Scientist: The target is a FecR protein domain-containing protein from Betaproteobacteria, possibly just one domain of it. The site lies along the strands and loops near its C-terminus, and the binder is a nanobody.

The target sequence is: MKIISRWFFIALLPIASAFAESSETVGHIQTLQGQAFIQRAGTTLPAAIGAELRKSDQIRTGKPAAVGIVLTDDTTISLGSNSELSLSDYAFEPKQSKFALSLKMIKGTFSYITGQIVKLSPDSARIQTPDATIAVRGTKLLVEIKD

The starting nanobody is: QVQLQESGGGLVQAGGSLRLSCAASGRTVSNRVMGWYRQAPGKEREFVATISWSGPTNYADSVKGRFTISRDNAKNTVYLQMNSLKPEDTAVYYCAADKLRGRIADDHVRFENPYWGQGTQVTVSS

Backbone model:
């Protein structure tokens, strides 16, 4: 249930981020094999190389499939087949000391390579899974979620 | 589902050694990241060491070179060898096992809500 993000501000102001849903880009799809989709605000979009990603997007892959994404802080995430990932929260504004990275790895297989958020503010990064929350401190994770 | 029982704590003089054991039951922990944490009176629980299911280890700076985490998957048990103990090491030591349904390959990961053991007291006198 996505509760709050719908009210917000008019996106008139570059910094006024409490409007009716800022469309700020947080990353993009770098690589794609097979079928994958972006779930955004109740709409399903086909994934494509170069597609921009936004906060709260969910990326889903079919079987066989693989998707590589790169976030604006250079965090890199690859999804294997039959995988679901939610970009639950994200902020990378180092000049204002704003750092947030919250990922939900719902099912499937993932590789994760840390970017600048973990490097500069490790307490601002979390990976959630159905049963466990991971505080990221290393440079690389390989994660399998059994469902 | 995973139950953890620590043992091996006690009173020891500064400079001494203790070996803590953490016996796991209910489910095997051979595919889990295991760790040791400690909590001194009036302080928050803090990280001590982790061991990945594939073997790599990681330590808090305050214990590097003095403590060694290891595992014996045949006995479903994790150990913490503590050498050159200092009064600052006085704490309740807790064993932890990740709750991940699946696998993770990294020795630097920490879990916010692991399975916890009951804790064992380590007291280091000067």
């Amino acid at each position: 249930m996505k509760i709050i993000s719908r009210w917000f501000f008019i996106a008139l102001l570059p910094i006024a981020s409490a409007f009716a849903e800022s469309s700020e880009t947080v990353g993009h799809i770098q690589t794609l094999q097979g079928q994958a989709f972006i779930q955004r605000a109740g709409t399903t979009l086909p994934a494509a190389i170069g597609a921009e990603l936004r906060k709260s997007d969910q990326i889903r892959t079919g079987k066989p499939a693989a998707v590589g994404i790169v976030l604006t802080d250079d965090t890199t995430i690859s999804l294997g087949s039959n995988s679901e990932l939610s970009l639950s929260d994200y902020a990378f504004e180092p000049k204002q000391s704003k750092f947030a990275l919250s990922l939900k790895m719902i099912k499937g297989t993932f590789s994760y390579i840390t970017g600048q958020i973990v490097k500069l503010s490790p307490d601002s990064a979390r990976i959630q899974t159905p049963d466990a929350t991971i505080a990221v401190r290393g440079t690389k994770l390989l994660v399998e979620i059994k469902d | 589902q995973v139950q953890l029982q620590e043992s091996g704590g006690g009173l020891v003089q500064a400079g001494g050694s203790l070996r803590l054991s953490c016996a796991a039951s209910g489910r095997t922990v051979s595919n889990r990241v295991m760790g040791w944490y400690r909590q001194a009176p009036g302080k928050e629980r803090e990280f001590v060491a982790t061991i990945s299911w594939s073997g790599p280890t990681n330590y808090a700076d305050s214990v590097k070179g003095r403590f060694t985490i290891s595992r014996d998957n045949a006995k479903n048990t994790v150990y913490l060898q503590m050498n050159s103990l200092k009064p600052e090491d006085t704490a309740v030591y807790y064993c932890a096992a990740d709750k991940l349904r699946g696998r993770i390959a990294d020795d630097h990961v920490r879990f916010e809500n692991p399975y916890w053991g009951q804790g064992t007291q380590v007291t280091v006198s000067s």

How do they meet?

Colleague: Through the nanobody's CDR3 loop, which forms backbone hydrogen bonds with the target's strands and rests side chains against them. All the structures and binding outcomes here come from computation, not measurement. Residues are numbered sequentially along each chain, not by an antibody scheme.

Scientist: The first step is I104L. The binder's Ile104 sits against the target's Ile134 and Val143. How does leucine compare?

Colleague: It ranks far worse than the start, with no reliable bound arrangement. Leucine is similarly hydrophobic but branches farther from the backbone, so shape probably matters here.

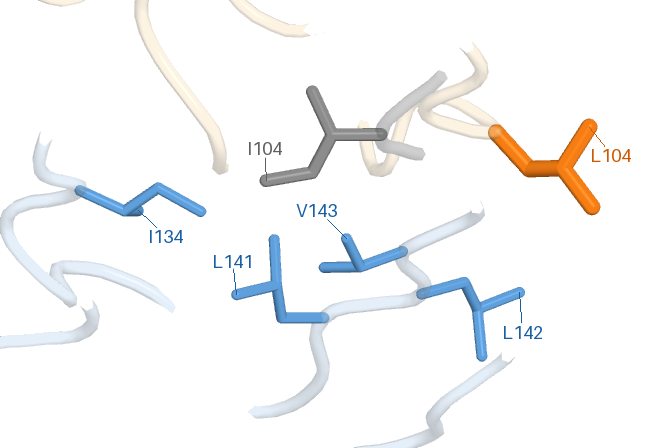
I104L is shown near target Ile134 and Val143, with the old side chain gray, the new one orange and target residues blue. Dashes in these pictures mark polar contacts in a single prediction; the discussion ignores those that don't recur across predictions.

Scientist: What about G102D+D106L? The binder's Gly102 grazes target Glu144 and Lys146, while its Asp106 rests on target Leu141.

Colleague: The pair is predicted to be strongly deleterious, and the binder's placement becomes uncertain. Aspartate might restrict the loop or repel Glu144, but the two replacements cannot be judged separately.

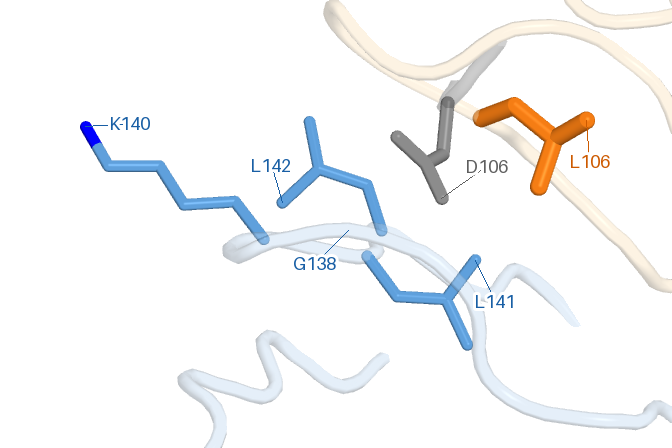
D106L is shown with target Gly138, Lys140, Leu141 and Leu142.

Scientist: The binder's Ala105 pairs its backbone with that of target Leu142. What does A105L do?

Colleague: It is predicted to be about neutral and is not kept. Leucine preserves the hydrogen bond and adds packing against Leu142, yet that contact brings no evident gain.

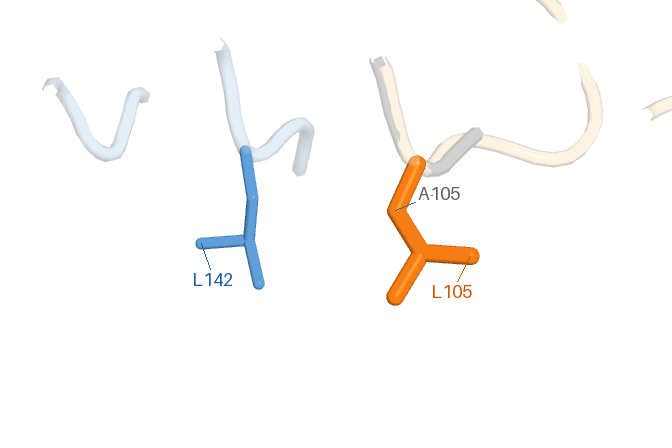
A105L is shown beside target Leu142.

Scientist: And F111Y, where the binder's Phe111 lies against target Ala132 and Ile134?

Colleague: That is computed to be very unfavorable, and no dependable complex emerges. The added hydroxyl may be hard to accommodate against this nonpolar patch.

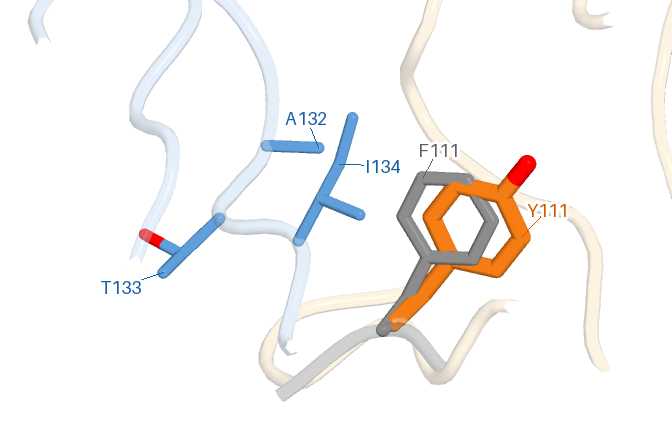
F111Y is shown with target Ala132, Thr133 and Ile134.

Scientist: The binder's Arg101 lies against target Asp131, forms a salt bridge with it, and pairs its backbone with target Lys146. How does R101S fare?

Colleague: It ranks far worse, leaving no trustworthy contacts to inspect. Serine has neither the reach nor the charge to engage Asp131 as arginine does, which is a plausible cause.

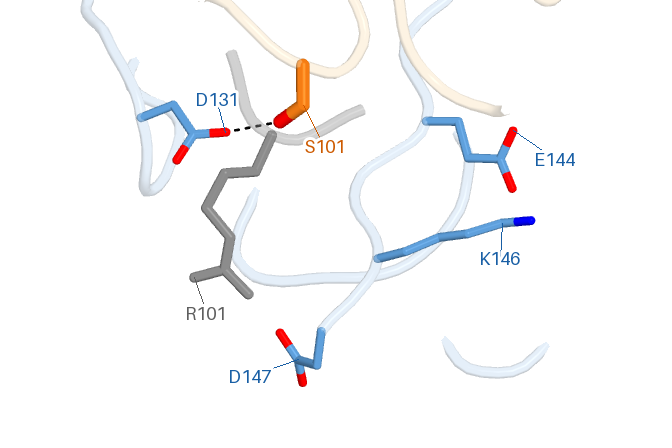
R101S is shown with target Asp131, Glu144, Lys146 and Asp147.

Scientist: Take E112N. The binder's Glu112 touches target Arg126 and Thr133, with a salt bridge to the former and a backbone hydrogen bond to the latter.

Colleague: The replacement is predicted to be highly deleterious, and the binding mode is unresolved. Asparagine could offer the same backbone bond, so the lost charge and shorter reach toward Arg126 are likelier explanations.

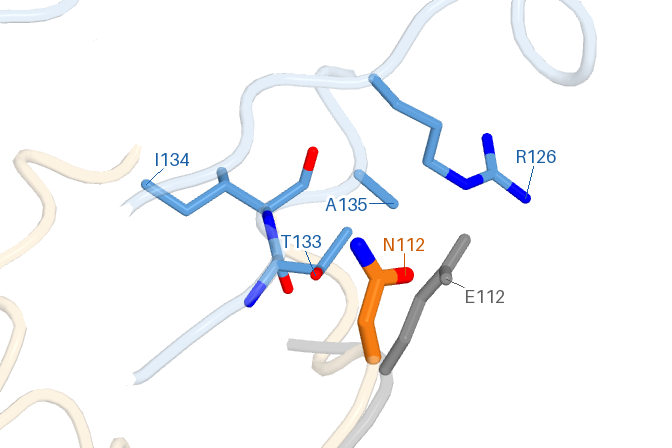
E112N is laid onto the earlier design's pose, near target Arg126 and Thr133.

Scientist: Next is P56R+A105I. The binder's Pro56, in CDR2, has no lasting target contact, and its Ala105 has that backbone bond to target Leu142.

Colleague: The pair ranks better and is carried forward as the best design so far. Arg56 also makes no lasting contact, while Ile105 keeps the bond and leans on Leu142. Elsewhere, binder His108 gains a backbone bond to target Gly138, binder Asn113 engages target Asp131 and Ala132, and binder Asp106 loses its packing on target Leu141.

Isoleucine's beta branching may favor an extended backbone, which would fit leucine's lack of effect, but a contribution from Arg56 cannot be excluded.

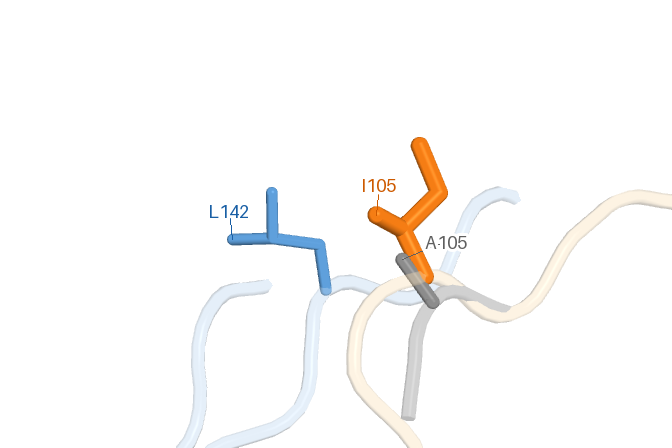
A105I is shown beside target Leu142.

Scientist: In that design, binder Asn113 hydrogen-bonds to the backbone of target Asp131 and Thr133 and touches Ala132. What happens with N113S?

Colleague: It is computed to be much less favorable, without a convincing docked structure. Serine may be too short to reproduce the amide's hydrogen bonds.

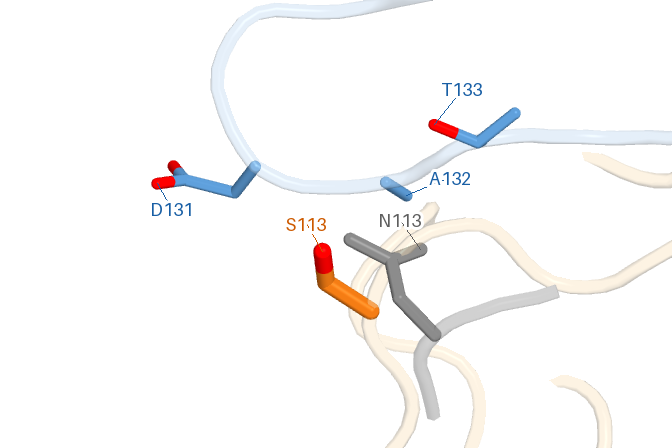
N113S is laid onto the earlier design's pose, with target Asp131, Ala132 and Thr133.

Scientist: How about R103F? The binder's Arg103 bonds backbone to backbone with target Glu144.

Colleague: It ranks far worse, and the binder cannot be placed reliably. A backbone contact alone does not explain that. Perhaps a positive, flexible side chain suits the surroundings of Glu144 better than an aromatic ring.

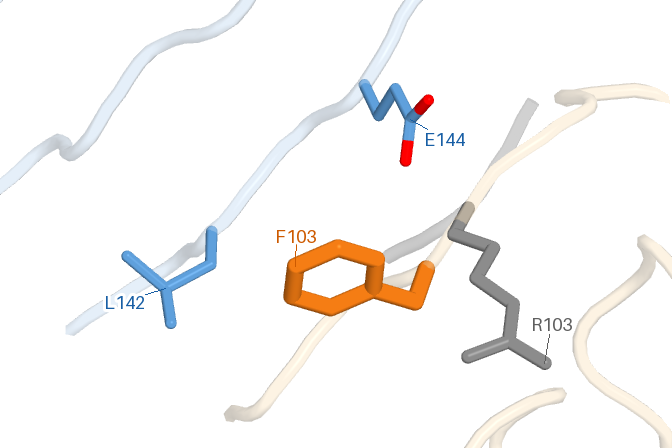
R103F is shown with target Leu142 and Glu144.

Scientist: Consider R101N+R110P. The binder's Arg101 still engages target Asp131 and Lys146. Its Arg110 shares a backbone bond with target Ala135 and lies against target Arg137, despite their like charges.

Colleague: Together they are predicted to be strongly deleterious, with no well-defined complex. Asparagine cannot make the salt bridge, and proline lacks the backbone NH used in strand pairing, so either could contribute.

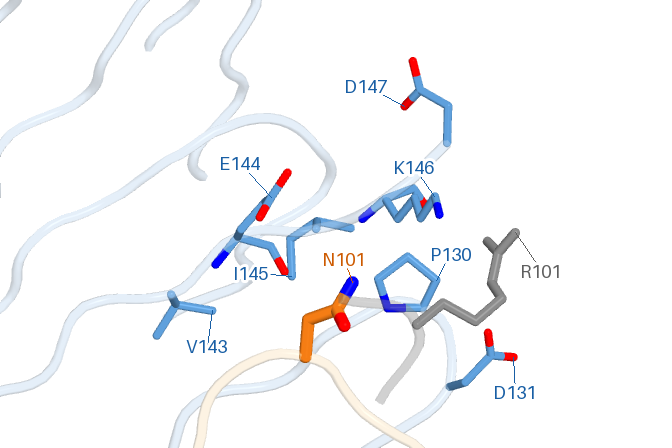
R101N, from the paired variant, is laid onto the earlier design's pose near target Asp131 and Lys146.

Scientist: Then what does R101N do alone, starting from those same contacts?

Colleague: It ranks worse than the best design so far, though less severely than the pair, suggesting that proline adds harm of its own. Asn101 keeps the backbone bond to target Lys146 and rests against that residue, but loses contact with Asp131, which probably accounts for the decline.

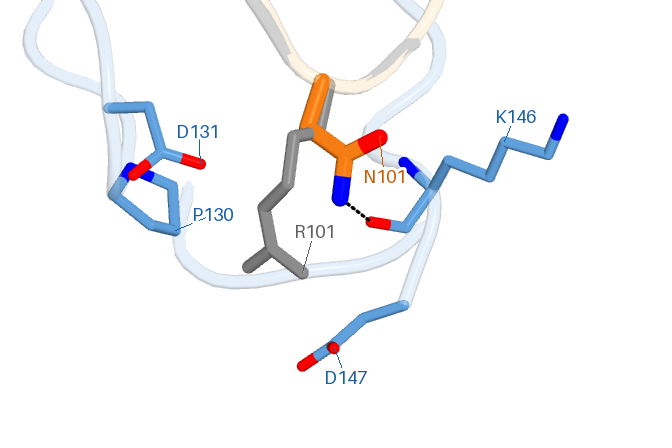
R101N is shown with target Pro130, Asp131, Lys146 and Asp147.

Scientist: And R110V, replacing the binder arginine beside target Ala135 and Arg137?

Colleague: That is computed to be very unfavorable, and the bound geometry is uncertain. Valine removes the like charge, but the long arginine's packing against Arg137 may be worth more than any repulsion costs.

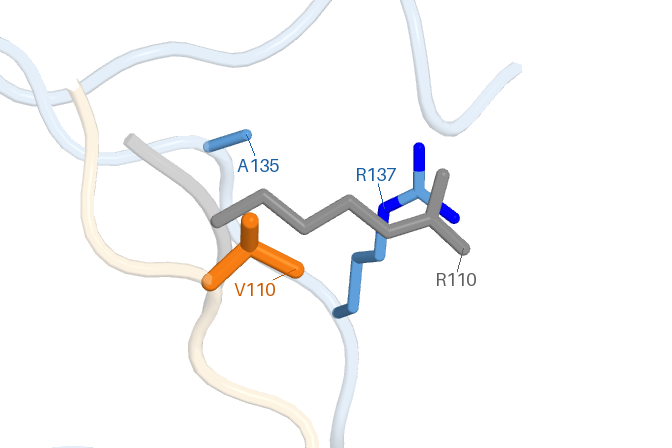
R110V is shown with target Ala135 and Arg137.

Scientist: The next step is R101E+V109F. The binder's Arg101 pairs with target Asp131, and its Val109 touches target Ile134.

Colleague: This ranks far worse and yields no credible arrangement. Glutamate could repel Asp131, and phenylalanine could crowd Ile134, but their shares are unknown.

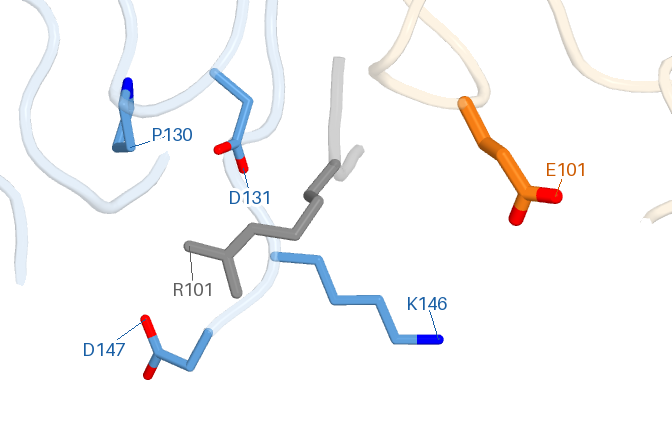
R101E is laid onto the earlier design's pose, near target Asp131 and Lys146.

Scientist: What about R110S, a small polar residue where the binder's arginine meets target Ala135 and Arg137?

Colleague: It is predicted to be highly deleterious, again with no settled placement. Serine, valine and proline all lack arginine's length, consistent with a need to reach along Arg137, although the contacts leave the cause open.

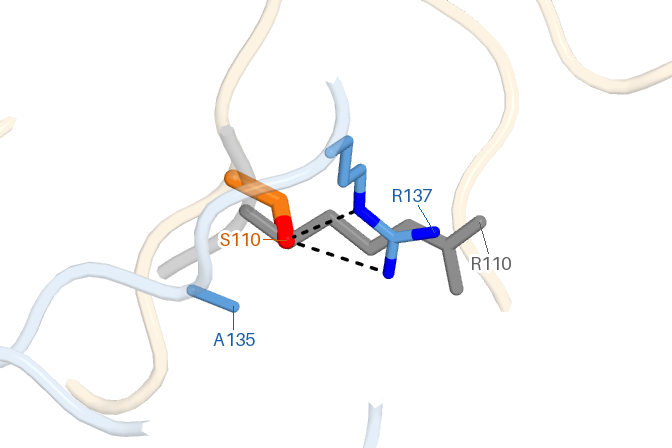
R110S is shown with target Ala135 and Arg137.

Scientist: R101K puts lysine in place of the binder arginine that bridges to target Asp131. How does it compare?

Colleague: It is computed to be unfavorable. Lys101 still touches Asp131 and keeps the backbone bond to target Lys146, but the salt bridge is gone. Positive charge alone seems insufficient, and arginine's longer reach and broad guanidinium group probably matter.

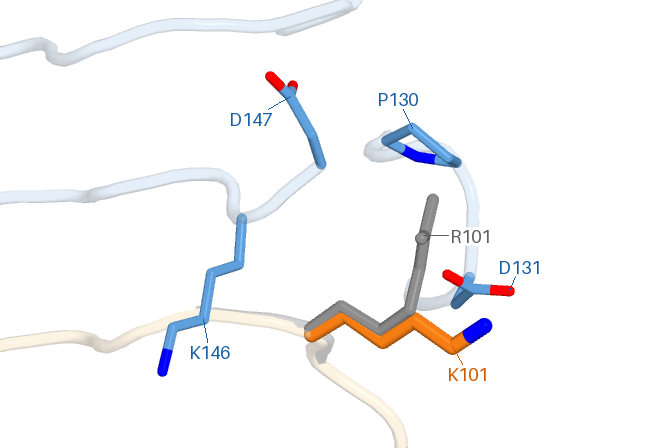
R101K is shown with target Pro130, Asp131, Lys146 and Asp147.

Scientist: The binder's Asp107 only brushes target Lys140. What comes of D107L?

Colleague: It ranks far worse, with no reliable model of the complex. So light a contact hardly explains the size of the loss. Aspartate may support the loop's turn or complement the nearby positive charge.

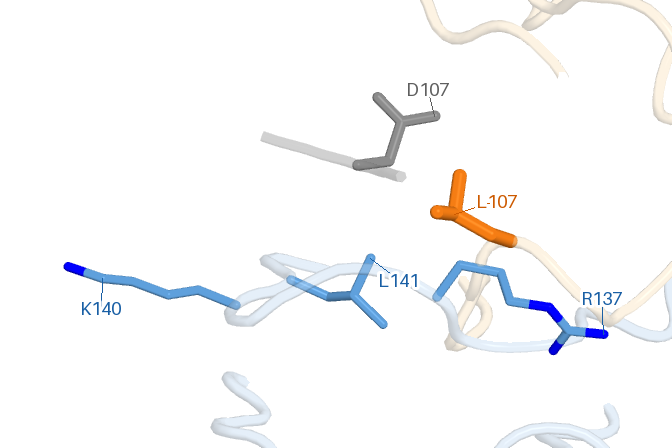
D107L is laid onto the earlier design's pose, with target Arg137, Lys140 and Leu141.

Scientist: Its neighbor, binder Asp106, now only brushes target Lys140 and Leu141. What comes of D106A?

Colleague: It is predicted to be beneficial and joins P56R+A105I in the best design so far. Ala106 settles against Leu141, and a small nonpolar group probably suits that surface better than a carboxylate. Leucine here appears only alongside G102D, so that variant cannot establish a size limit.

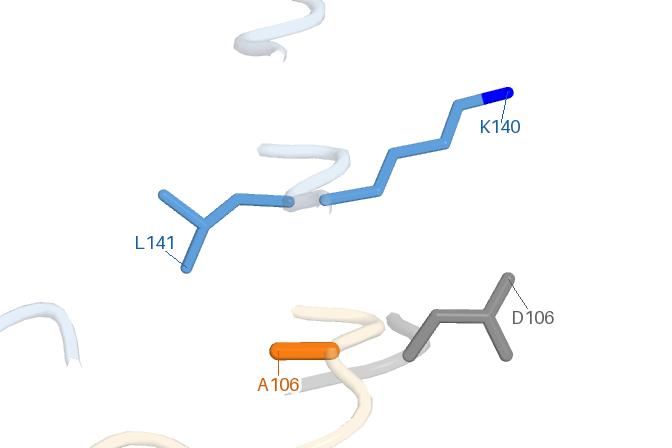
D106A is shown with target Lys140 and Leu141.

Scientist: And H108D? The binder's His108 lies against target Arg137 and makes backbone bonds with both Arg137 and Gly138.

Colleague: It is computed to be favorable and is kept. Asp108 retains the packing on Arg137 and the backbone bond to Gly138, though the bond to Arg137 disappears. A negative charge beside that arginine plausibly helps, even though no salt bridge is modelled.

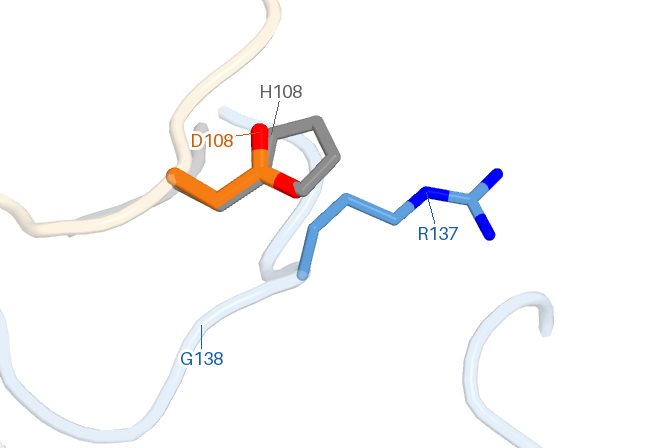
H108D is shown with target Arg137 and Gly138.

Scientist: Which design ranks best overall?

Colleague: The one carrying P56R+A105I+D106A+H108D. It ranks far better than the start, and its interface is predicted with confidence.

Its sequence is: QVQLQESGGGLVQAGGSLRLSCAASGRTVSNRVMGWYRQAPGKEREFVATISWSGRTNYADSVKGRFTISRDNAKNTVYLQMNSLKPEDTAVYYCAADKLRGRIIADDVRFENPYWGQGTQVTVSS

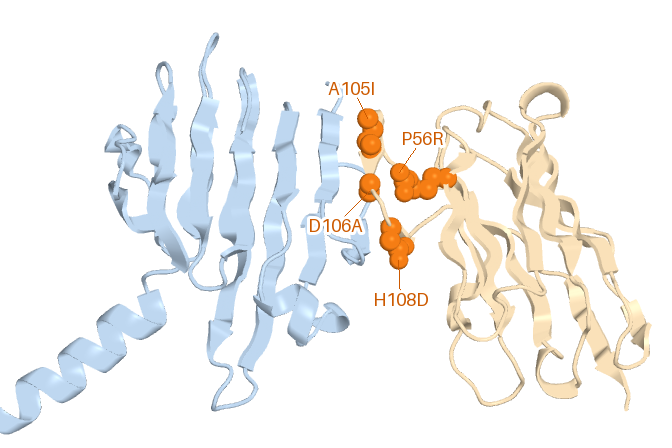
The whole final complex is shown with the target pale blue, the binder pale orange and side chains that differ from the start as orange spheres.

Scientist: So what does this target want from a binder?

Colleague: The predictions favor a CDR3 whose backbone pairs with target Leu142, Glu144 and Lys146 along one stretch, and Thr133 and Ala135 along another. The binder's Ile104, Val109 and Phe111 cover the nonpolar surface around target Ile134, with binder Leu100 against target Thr129 and Ala132. Alanine suits binder position 106, and isoleucine at 105 is favored at least in company with Arg56.

Among polar positions, they favor binder Glu112 opposite target Arg126, Asp108 beside target Arg137, and Arg101 against target Asp131, although in the final model Arg101 bonds to the backbone of target Asp147 and shows no salt bridge. They also favor keeping the binder's Arg103, Arg110, Asn113 and Asp107, the last of which ends up hydrogen-bonded to target Thr139.

The predictions argue against shortening Arg101 or Arg110, neutralizing Glu112, or putting bulky hydrophobic residues at 103 or 107. Even conservative replacements at the nonpolar contacts, such as I104L and F111Y, are predicted to be very costly.